Interviewer: What is the target?

Designer: It is MICA_514, a UPF0102 protein from Micavibrio aeruginosavorus, or possibly one domain of it. The site is a largely hydrophobic helix face and its surroundings. Every structure and effect we discuss is computed, not measured.

Interviewer: The target sequence is: MKKGEPDRYRRGMNAEFWAAVYLRVCGYRILERRCRTPVGEIDIVARRGKNLVFVEVKTRMDMVTALESISPTQRGRIVRAAQYYMARLRGEFDPRFDVIAIVPPFSLRHIRNAWDLSGAL

The starting binder, a nanobody, is: QVQLVESGGGLVQPGGSLRLSCAASGITGSIFAMGWYRQAPGKQRELVARSIGPFITDYADSVKGRFTISRDNDKSTVYLQMNSLKPEDTAVYYCNIYEVNPGTEELTESWGQGTQVTVSS

In silico complex, binder last:
Amino acid sequence: MKKGEPDRYRRGMNAEFWAAVYLRVCGYRILERRCRTPVGEIDIVARRGKNLVFVEVKTRMDMVTALESISPTQRGRIVRAAQYYMARLRGEFDPRFDVIAIVPPFSLRHIRNAWDLSGAL
Amino acid sequence: QVQLVESGGGLVQPGGSLRLSCAASGITGSIFAMGWYRQAPGKQRELVARSIGPFITDYADSVKGRFTISRDNDKSTVYLQMNSLKPEDTAVYYCNIYEVNPGTEELTESWGQGTQVTVSS
Repeated sequence: MKKGEPDRYRRGMNAEFWAAVYLRVCGYRILERRCRTPVGEIDIVARRGKNLVFVEVKTRMDMVTALESISPTQRGRIVRAAQYYMARLRGEFDPRFDVIAIVPPFSLRHIRNAWDLSGAL
Repeated sequence: QVQLVESGGGLVQPGGSLRLSCAASGITGSIFAMGWYRQAPGKQRELVARSIGPFITDYADSVKGRFTISRDNDKSTVYLQMNSLKPEDTAVYYCNIYEVNPGTEELTESWGQGTQVTVSS
């Protein structure tokens, strides 16, 4: 693999990269990538207007329900990390939890409002 | 330098069809997204149709079912087939692209100069 070296390891990172580029094309501003907090990690934090969006990026072999691939435990961790992040922000934002699922070779699905602050779908 | 050349605009009666083309040259990175926006007099520029990577195609609600974006990746060209045209489709139509330079992760947006579409009886 000449273009995009080192490319084999970047397949997972390429998914997050393409998700971030997708969001930027759709008008979001990327605030953080791989945002690490003491209580968990968030793949992408993005903003568009008043919406503060916490995005989980999934790479799957098929398009079977991306929401079911994210366990209640994982959703809870992401919510806690988002609350930690928001506590350090100035201003008022409407939090939103999204999923971007990438299924090779040619599918991307952006699921808006995948769960709420309680972790409920 | 990236140059975008739109063609295919013109005057057409309501219910008619037009096919717009946008040819890109001078590309140095990877083309991530290509699309069409439009701006009517006194209005803000709005998205009409967009093809994002191999993953997704977005349409404005007002054109769904009537317009079809397509592309020729080998020629760096995007097309907009516009059917069942209405007077409210009258606008200057602009092509744009988003280039991504994976090495720098830089996203660059380029625009054409526009082509007039007028739908009038």

Numbering is sequential along each chain. How do they meet?

Designer: The binder's Phe32, Ile52, Tyr98, Val100 and Leu107 cover the target's Phe17, Trp18, Val21, Tyr22, Arg24 and Val25. We compare each mutant with the parent, the best design so far.

Interviewer: In CDR3, Tyr98 rests on the target's Val25, and Val100 on Phe17, Trp18 and Val21. Does Y98T/V100I improve binding, or is it a liability?

Designer: It's a predicted liability, with no reliable pose. Threonine may fall short of Val25, or isoleucine may crowd the helix.

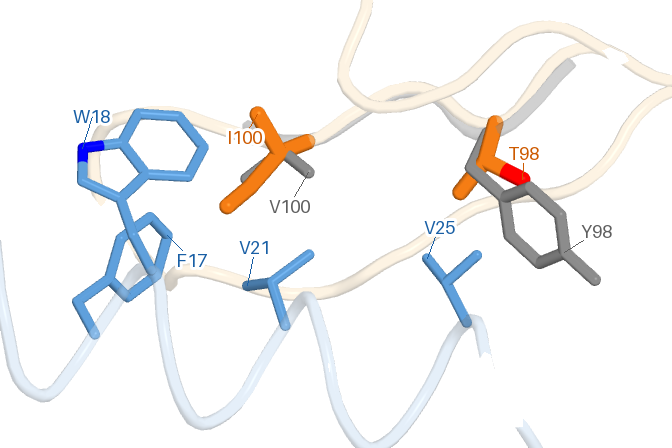
Y98T/V100I beside target Phe17, Trp18, Val21 and Val25, with old side chains gray, new ones orange and target residues blue. These views use one predicted model apiece and draw its polar contacts as dashes; the discussion ignores those that don't recur across predictions.

Interviewer: Glu105 in CDR3 leans on the target's Phe17. How does E105G change binding?

Designer: It leaves predicted binding about as is. Glycine only grazes Phe17, so that packing seems dispensable here.

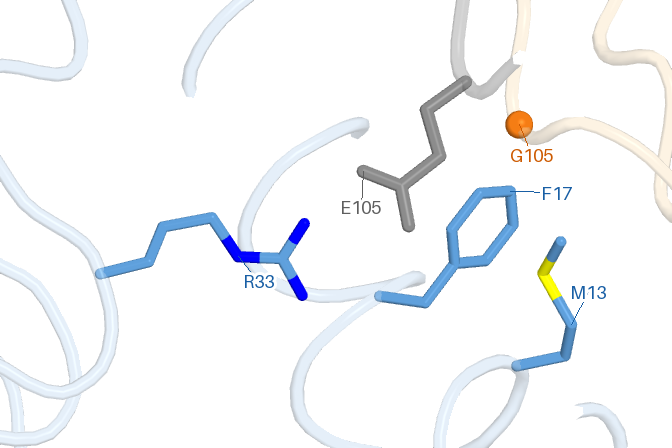
E105G with target Met13, Phe17 and Arg33.

Interviewer: In CDR1, Ser30 has no steady partner and Ala33 meets the target's Val25. How does S30Q/A33L compare with the parent?

Designer: It probably underperforms, since the model cannot place it confidently. Leucine may be too bulky there, though glutamine could also be responsible.

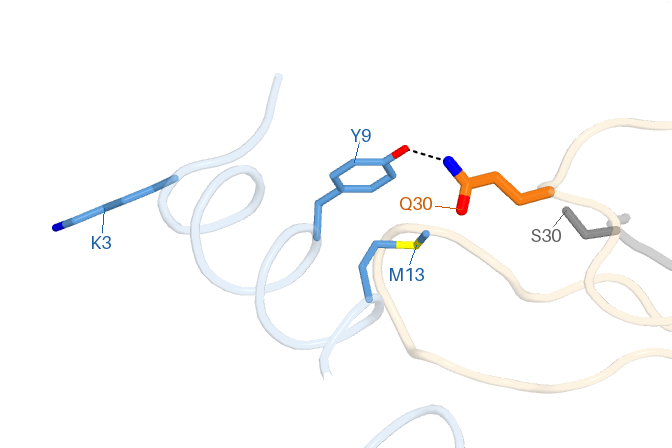
S30Q with target Lys3, Tyr9 and Met13.

Interviewer: In CDR2, Arg50 hydrogen-bonds to the backbone of the target's Val25, while Asp58 makes no lasting contact. Does R50K/D58R help or hurt?

Designer: It's predicted to hurt, and the pose becomes uncertain. Shorter lysine may miss that bond, or the charge reversal at 58 may be unwelcome.

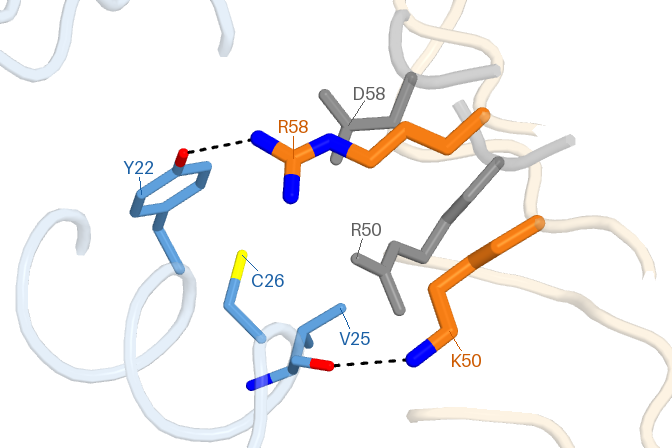
R50K/D58R with target Tyr22, Val25 and Cys26.

Interviewer: Gly53 in CDR2 has no stable contact. What does G53I do to binding?

Designer: It boosts predicted binding and becomes the parent. The pose shifts, and Ile53 packs against the target's Tyr9 while the binder's Phe55 leaves Ser107. The added hydrophobic surface probably outweighs that loss.

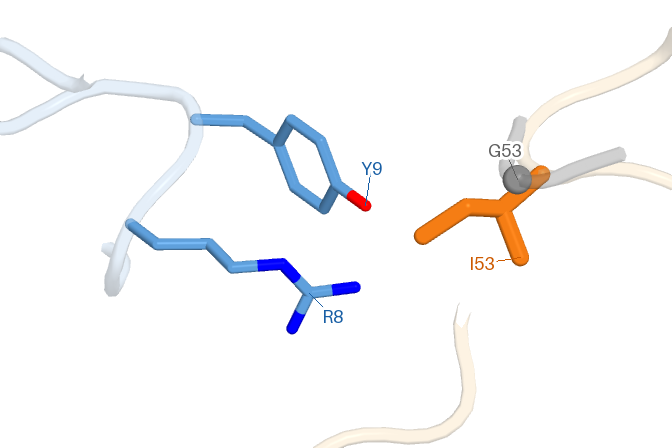
G53I with target Arg8 and Tyr9.

Interviewer: Ala33 now just brushes the target's Val25, and Ile53 lies against Tyr9. How does A33Y/I53V measure up?

Designer: It probably falls far below the parent, with no dependable pose. A second bulky residue at 33 suggests limited room, but valine at 53 may also lose reach.

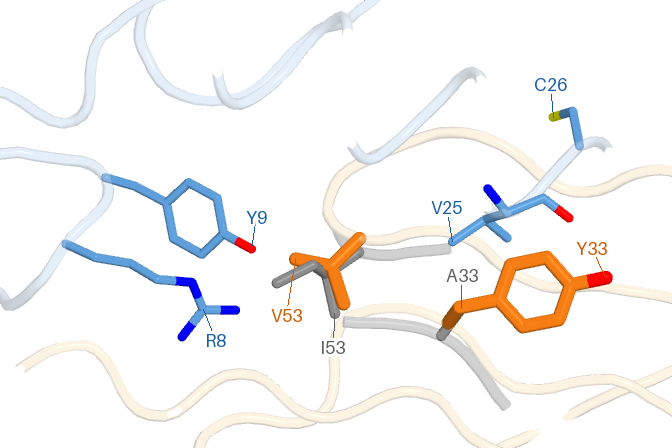
A33Y/I53V with target Arg8, Tyr9, Val25 and Cys26.

Interviewer: Pro54 in CDR2 sits against the target's Phe106. Is P54R an improvement or a liability?

Designer: Neither; it's predicted to be neutral. Arginine finds no steady partner. The binder's Leu107 gains Val21, while Ile56 loses Tyr22 and Glu105 loses a salt bridge to Arg33. Proline's packing appears expendable.

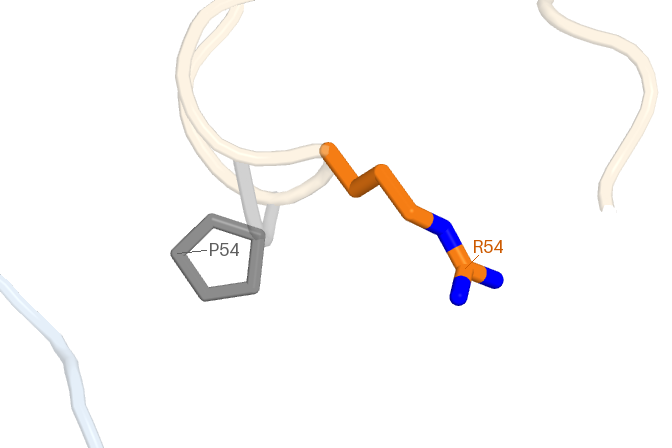
Close-up of the P54R substitution in the binder.

Interviewer: Leu107 in CDR3 packs against the target's Arg24. How does L107G affect binding?

Designer: It erodes predicted binding, and no convincing pose remains. Glycine probably strips away useful packing and may loosen the loop.

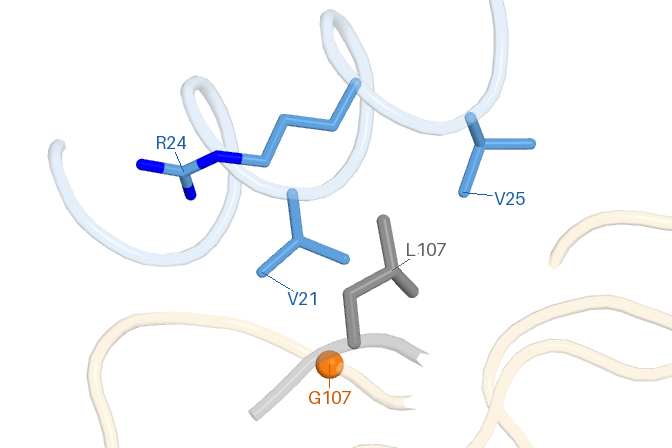
L107G with target Val21, Arg24 and Val25.

Interviewer: Pro54 contacts the target's Phe106, Phe55 skims it, and Pro102 in CDR3 touches Met13. How does P54G/F55N/P102E compare?

Designer: It probably outperforms the parent, and replaces it. Gly54 grazes Phe106, Asn55 has no firm contact, and Glu102 just reaches Arg11. Ile53 gains Phe106, though the Ile56–Tyr22 contact and Glu105–Arg33 salt bridge go. Removing prolines may let the loops settle, and glutamate suits an arginine-rich patch, but no single substitution can be credited.

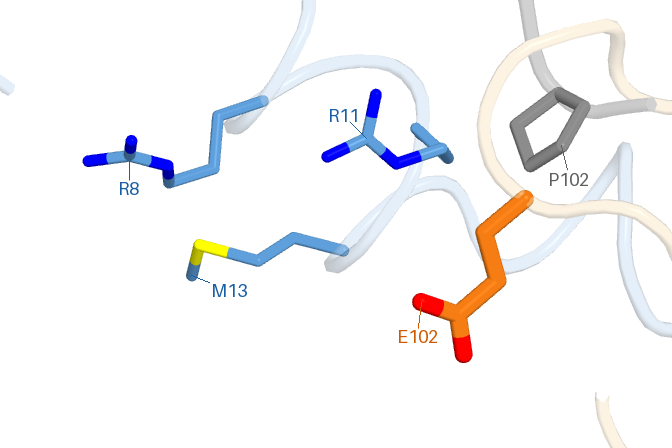
P102E with target Arg8, Arg11 and Met13.

Interviewer: Ile53, Tyr98 and Glu105 rest on the target's Phe106, Val25 and Phe17, respectively. Does I53T/Y98G/E105K help or hurt?

Designer: It's predicted to hurt badly, leaving no trustworthy pose. Two hydrophobic contacts are probably weakened while a positive charge arrives near target arginines.

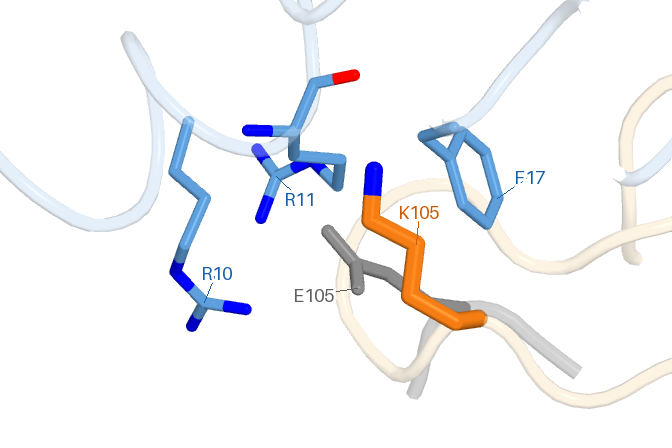
E105K with target Arg10, Arg11 and Phe17.

Interviewer: Gly54 lightly touches the target's Phe106, and Leu107 covers Val21, Arg24 and Val25. What does G54P/L107G do?

Designer: It sharply erodes predicted binding. In a shifted pose, Pro54 meets Trp18 and Phe106, and the Ile56–Tyr22 and Glu105–Arg33 contacts return. But Gly107 holds nothing, Ile53 loses Phe106 and Val100 loses Trp18. Since L107G also hurts alone, the missing leucine is a likely contributor.

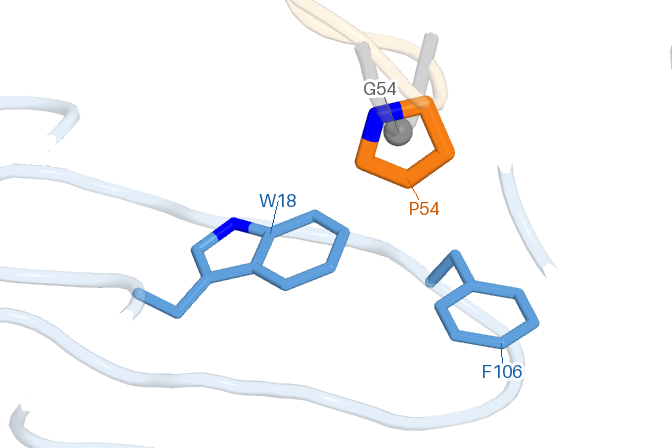
G54P with target Trp18 and Phe106.

Interviewer: Phe32 in CDR1 spans the target's Trp18, Val21, Tyr22, Val25 and Phe106. How does F32L fare against the parent?

Designer: It probably does far worse, and the model finds no secure pose. Leucine may fit poorly in the space the flat ring occupies.

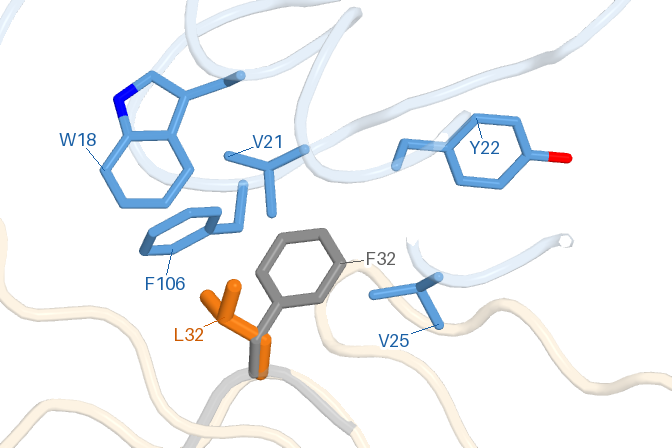
F32L with target Trp18, Val21, Tyr22, Val25 and Phe106.

Interviewer: Take that same Phe32, plus Gly103 in CDR3, which has no steady contact. Is F32V/G103E an improvement or a liability?

Designer: It's a predicted improvement and becomes the parent. Val32 keeps only Val21, Glu103 packs against Arg10, and the pose shifts. Val100 loses Trp18, but Ile53 picks it up. Gly54 forms a backbone-to-backbone hydrogen bond with the target's Leu108, and Asn55 bonds to the backbone of Phe106. Perhaps valine, smaller than leucine, lets CDR2 approach the target's strand, or perhaps the added negative charge drives the move. Neither substitution is tested alone.

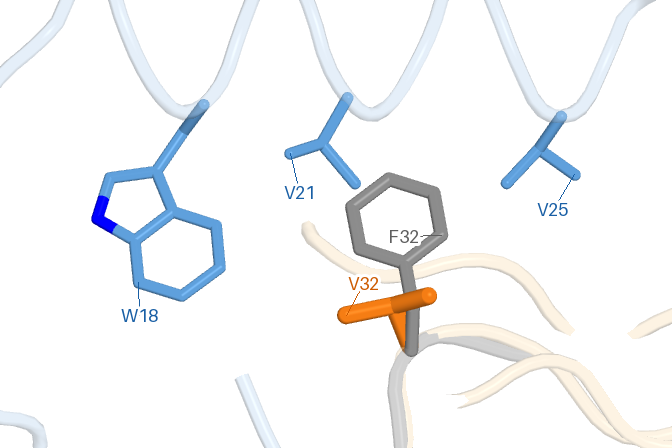
F32V with target Trp18, Val21 and Val25.

Interviewer: Ile56 in CDR2 now packs against the target's Tyr22 and Leu108, while Gly29 in CDR1 and Asp58 lack steady partners. How does G29N/I56L/D58E change binding?

Designer: Predicted binding stays about the same. Leu56 keeps both contacts, Asn29 stays free, and Glu58 merely brushes Cys26, so little changes at the interface.

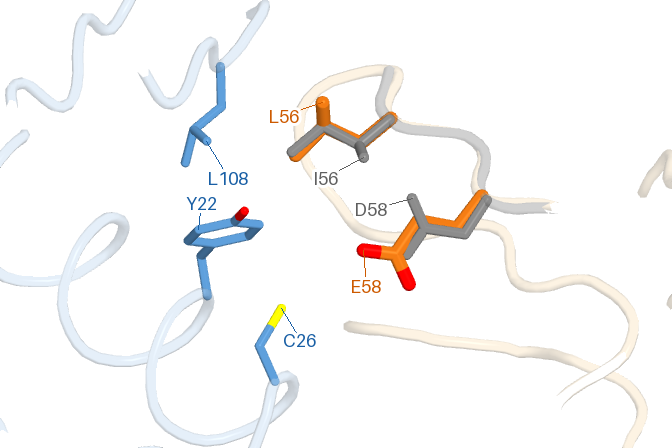
I56L and D58E with target Tyr22, Cys26 and Leu108.

Interviewer: What about I56L/T108R, where the binder's Thr108 in CDR3 has no stable contact?

Designer: It probably matches the parent. Leu56 again covers Tyr22 and Leu108, and Arg108 stays unengaged, which may explain why its charge is tolerated.

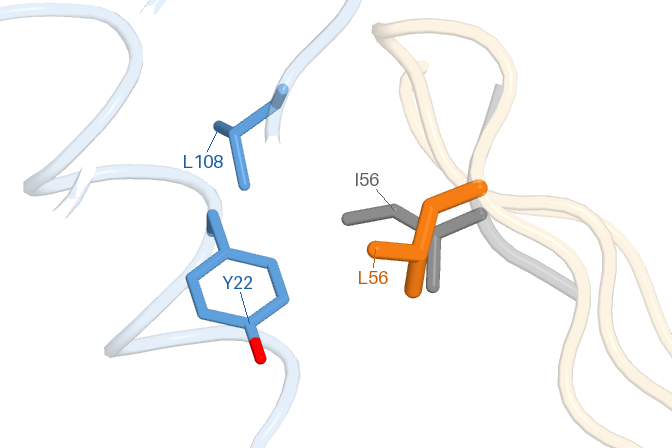
I56L with target Tyr22 and Leu108.

Interviewer: Glu106 in CDR3 grazes the target's Arg24. Does I56L/E106D help or hurt?

Designer: Neither, by prediction. Aspartate keeps the charge and the glancing contact, and leucine again stands in for isoleucine.

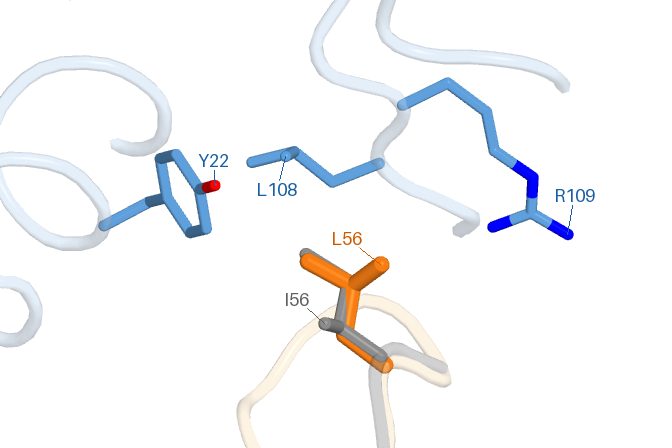
I56L with target Tyr22, Leu108 and Arg109.

Interviewer: Which design comes out best?

Designer: The one carrying F32V/G53I/P54G/F55N/P102E/G103E. It is predicted to bind far better than the start, with a confidently modelled interface.

Its sequence is: QVQLVESGGGLVQPGGSLRLSCAASGITGSIVAMGWYRQAPGKQRELVARSIIGNITDYADSVKGRFTISRDNDKSTVYLQMNSLKPEDTAVYYCNIYEVNEETEELTESWGQGTQVTVSS

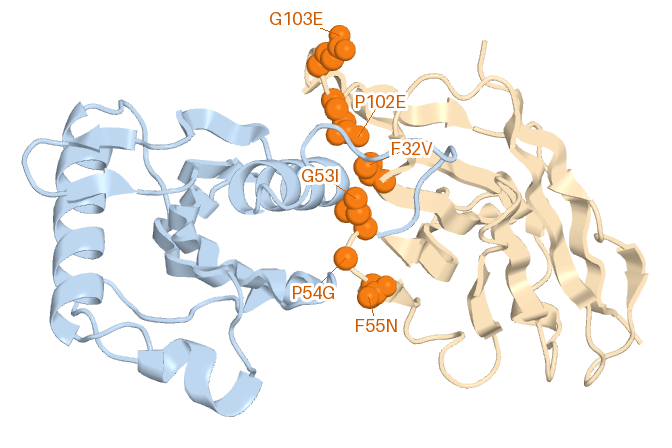
The final complex, with the target pale blue, the binder pale orange and the substituted side chains as orange spheres.

Interviewer: So what does this target want from a binder?

Designer: The predictions favor hydrophobic cover on the helix: Val32 on the target's Val21, Ile52 on Tyr22 and Val25, Ile53 on Trp18 and Phe106, Tyr98 on Val25, Val100 on Phe17, and Leu107 on Arg24 and Val25. Position 56 takes isoleucine or leucine. Single substitutions give the clearest support to Ile53 and Leu107.

Around that core, they favor polar contacts. The binder's Gly54 and Asn55 hydrogen-bond along target residues 106 to 108. Glu102 bonds to the backbone of Arg10 and Arg11, Glu103 lies against Arg10, and Glu105 forms salt bridges with Arg11 and Arg33.

They disfavor glycine at 107 and leucine at 32. Less certainly, because these only appear in combinations, they argue against bulk at 33, smaller residues at 53 or 98, and lysine at 50 or 105.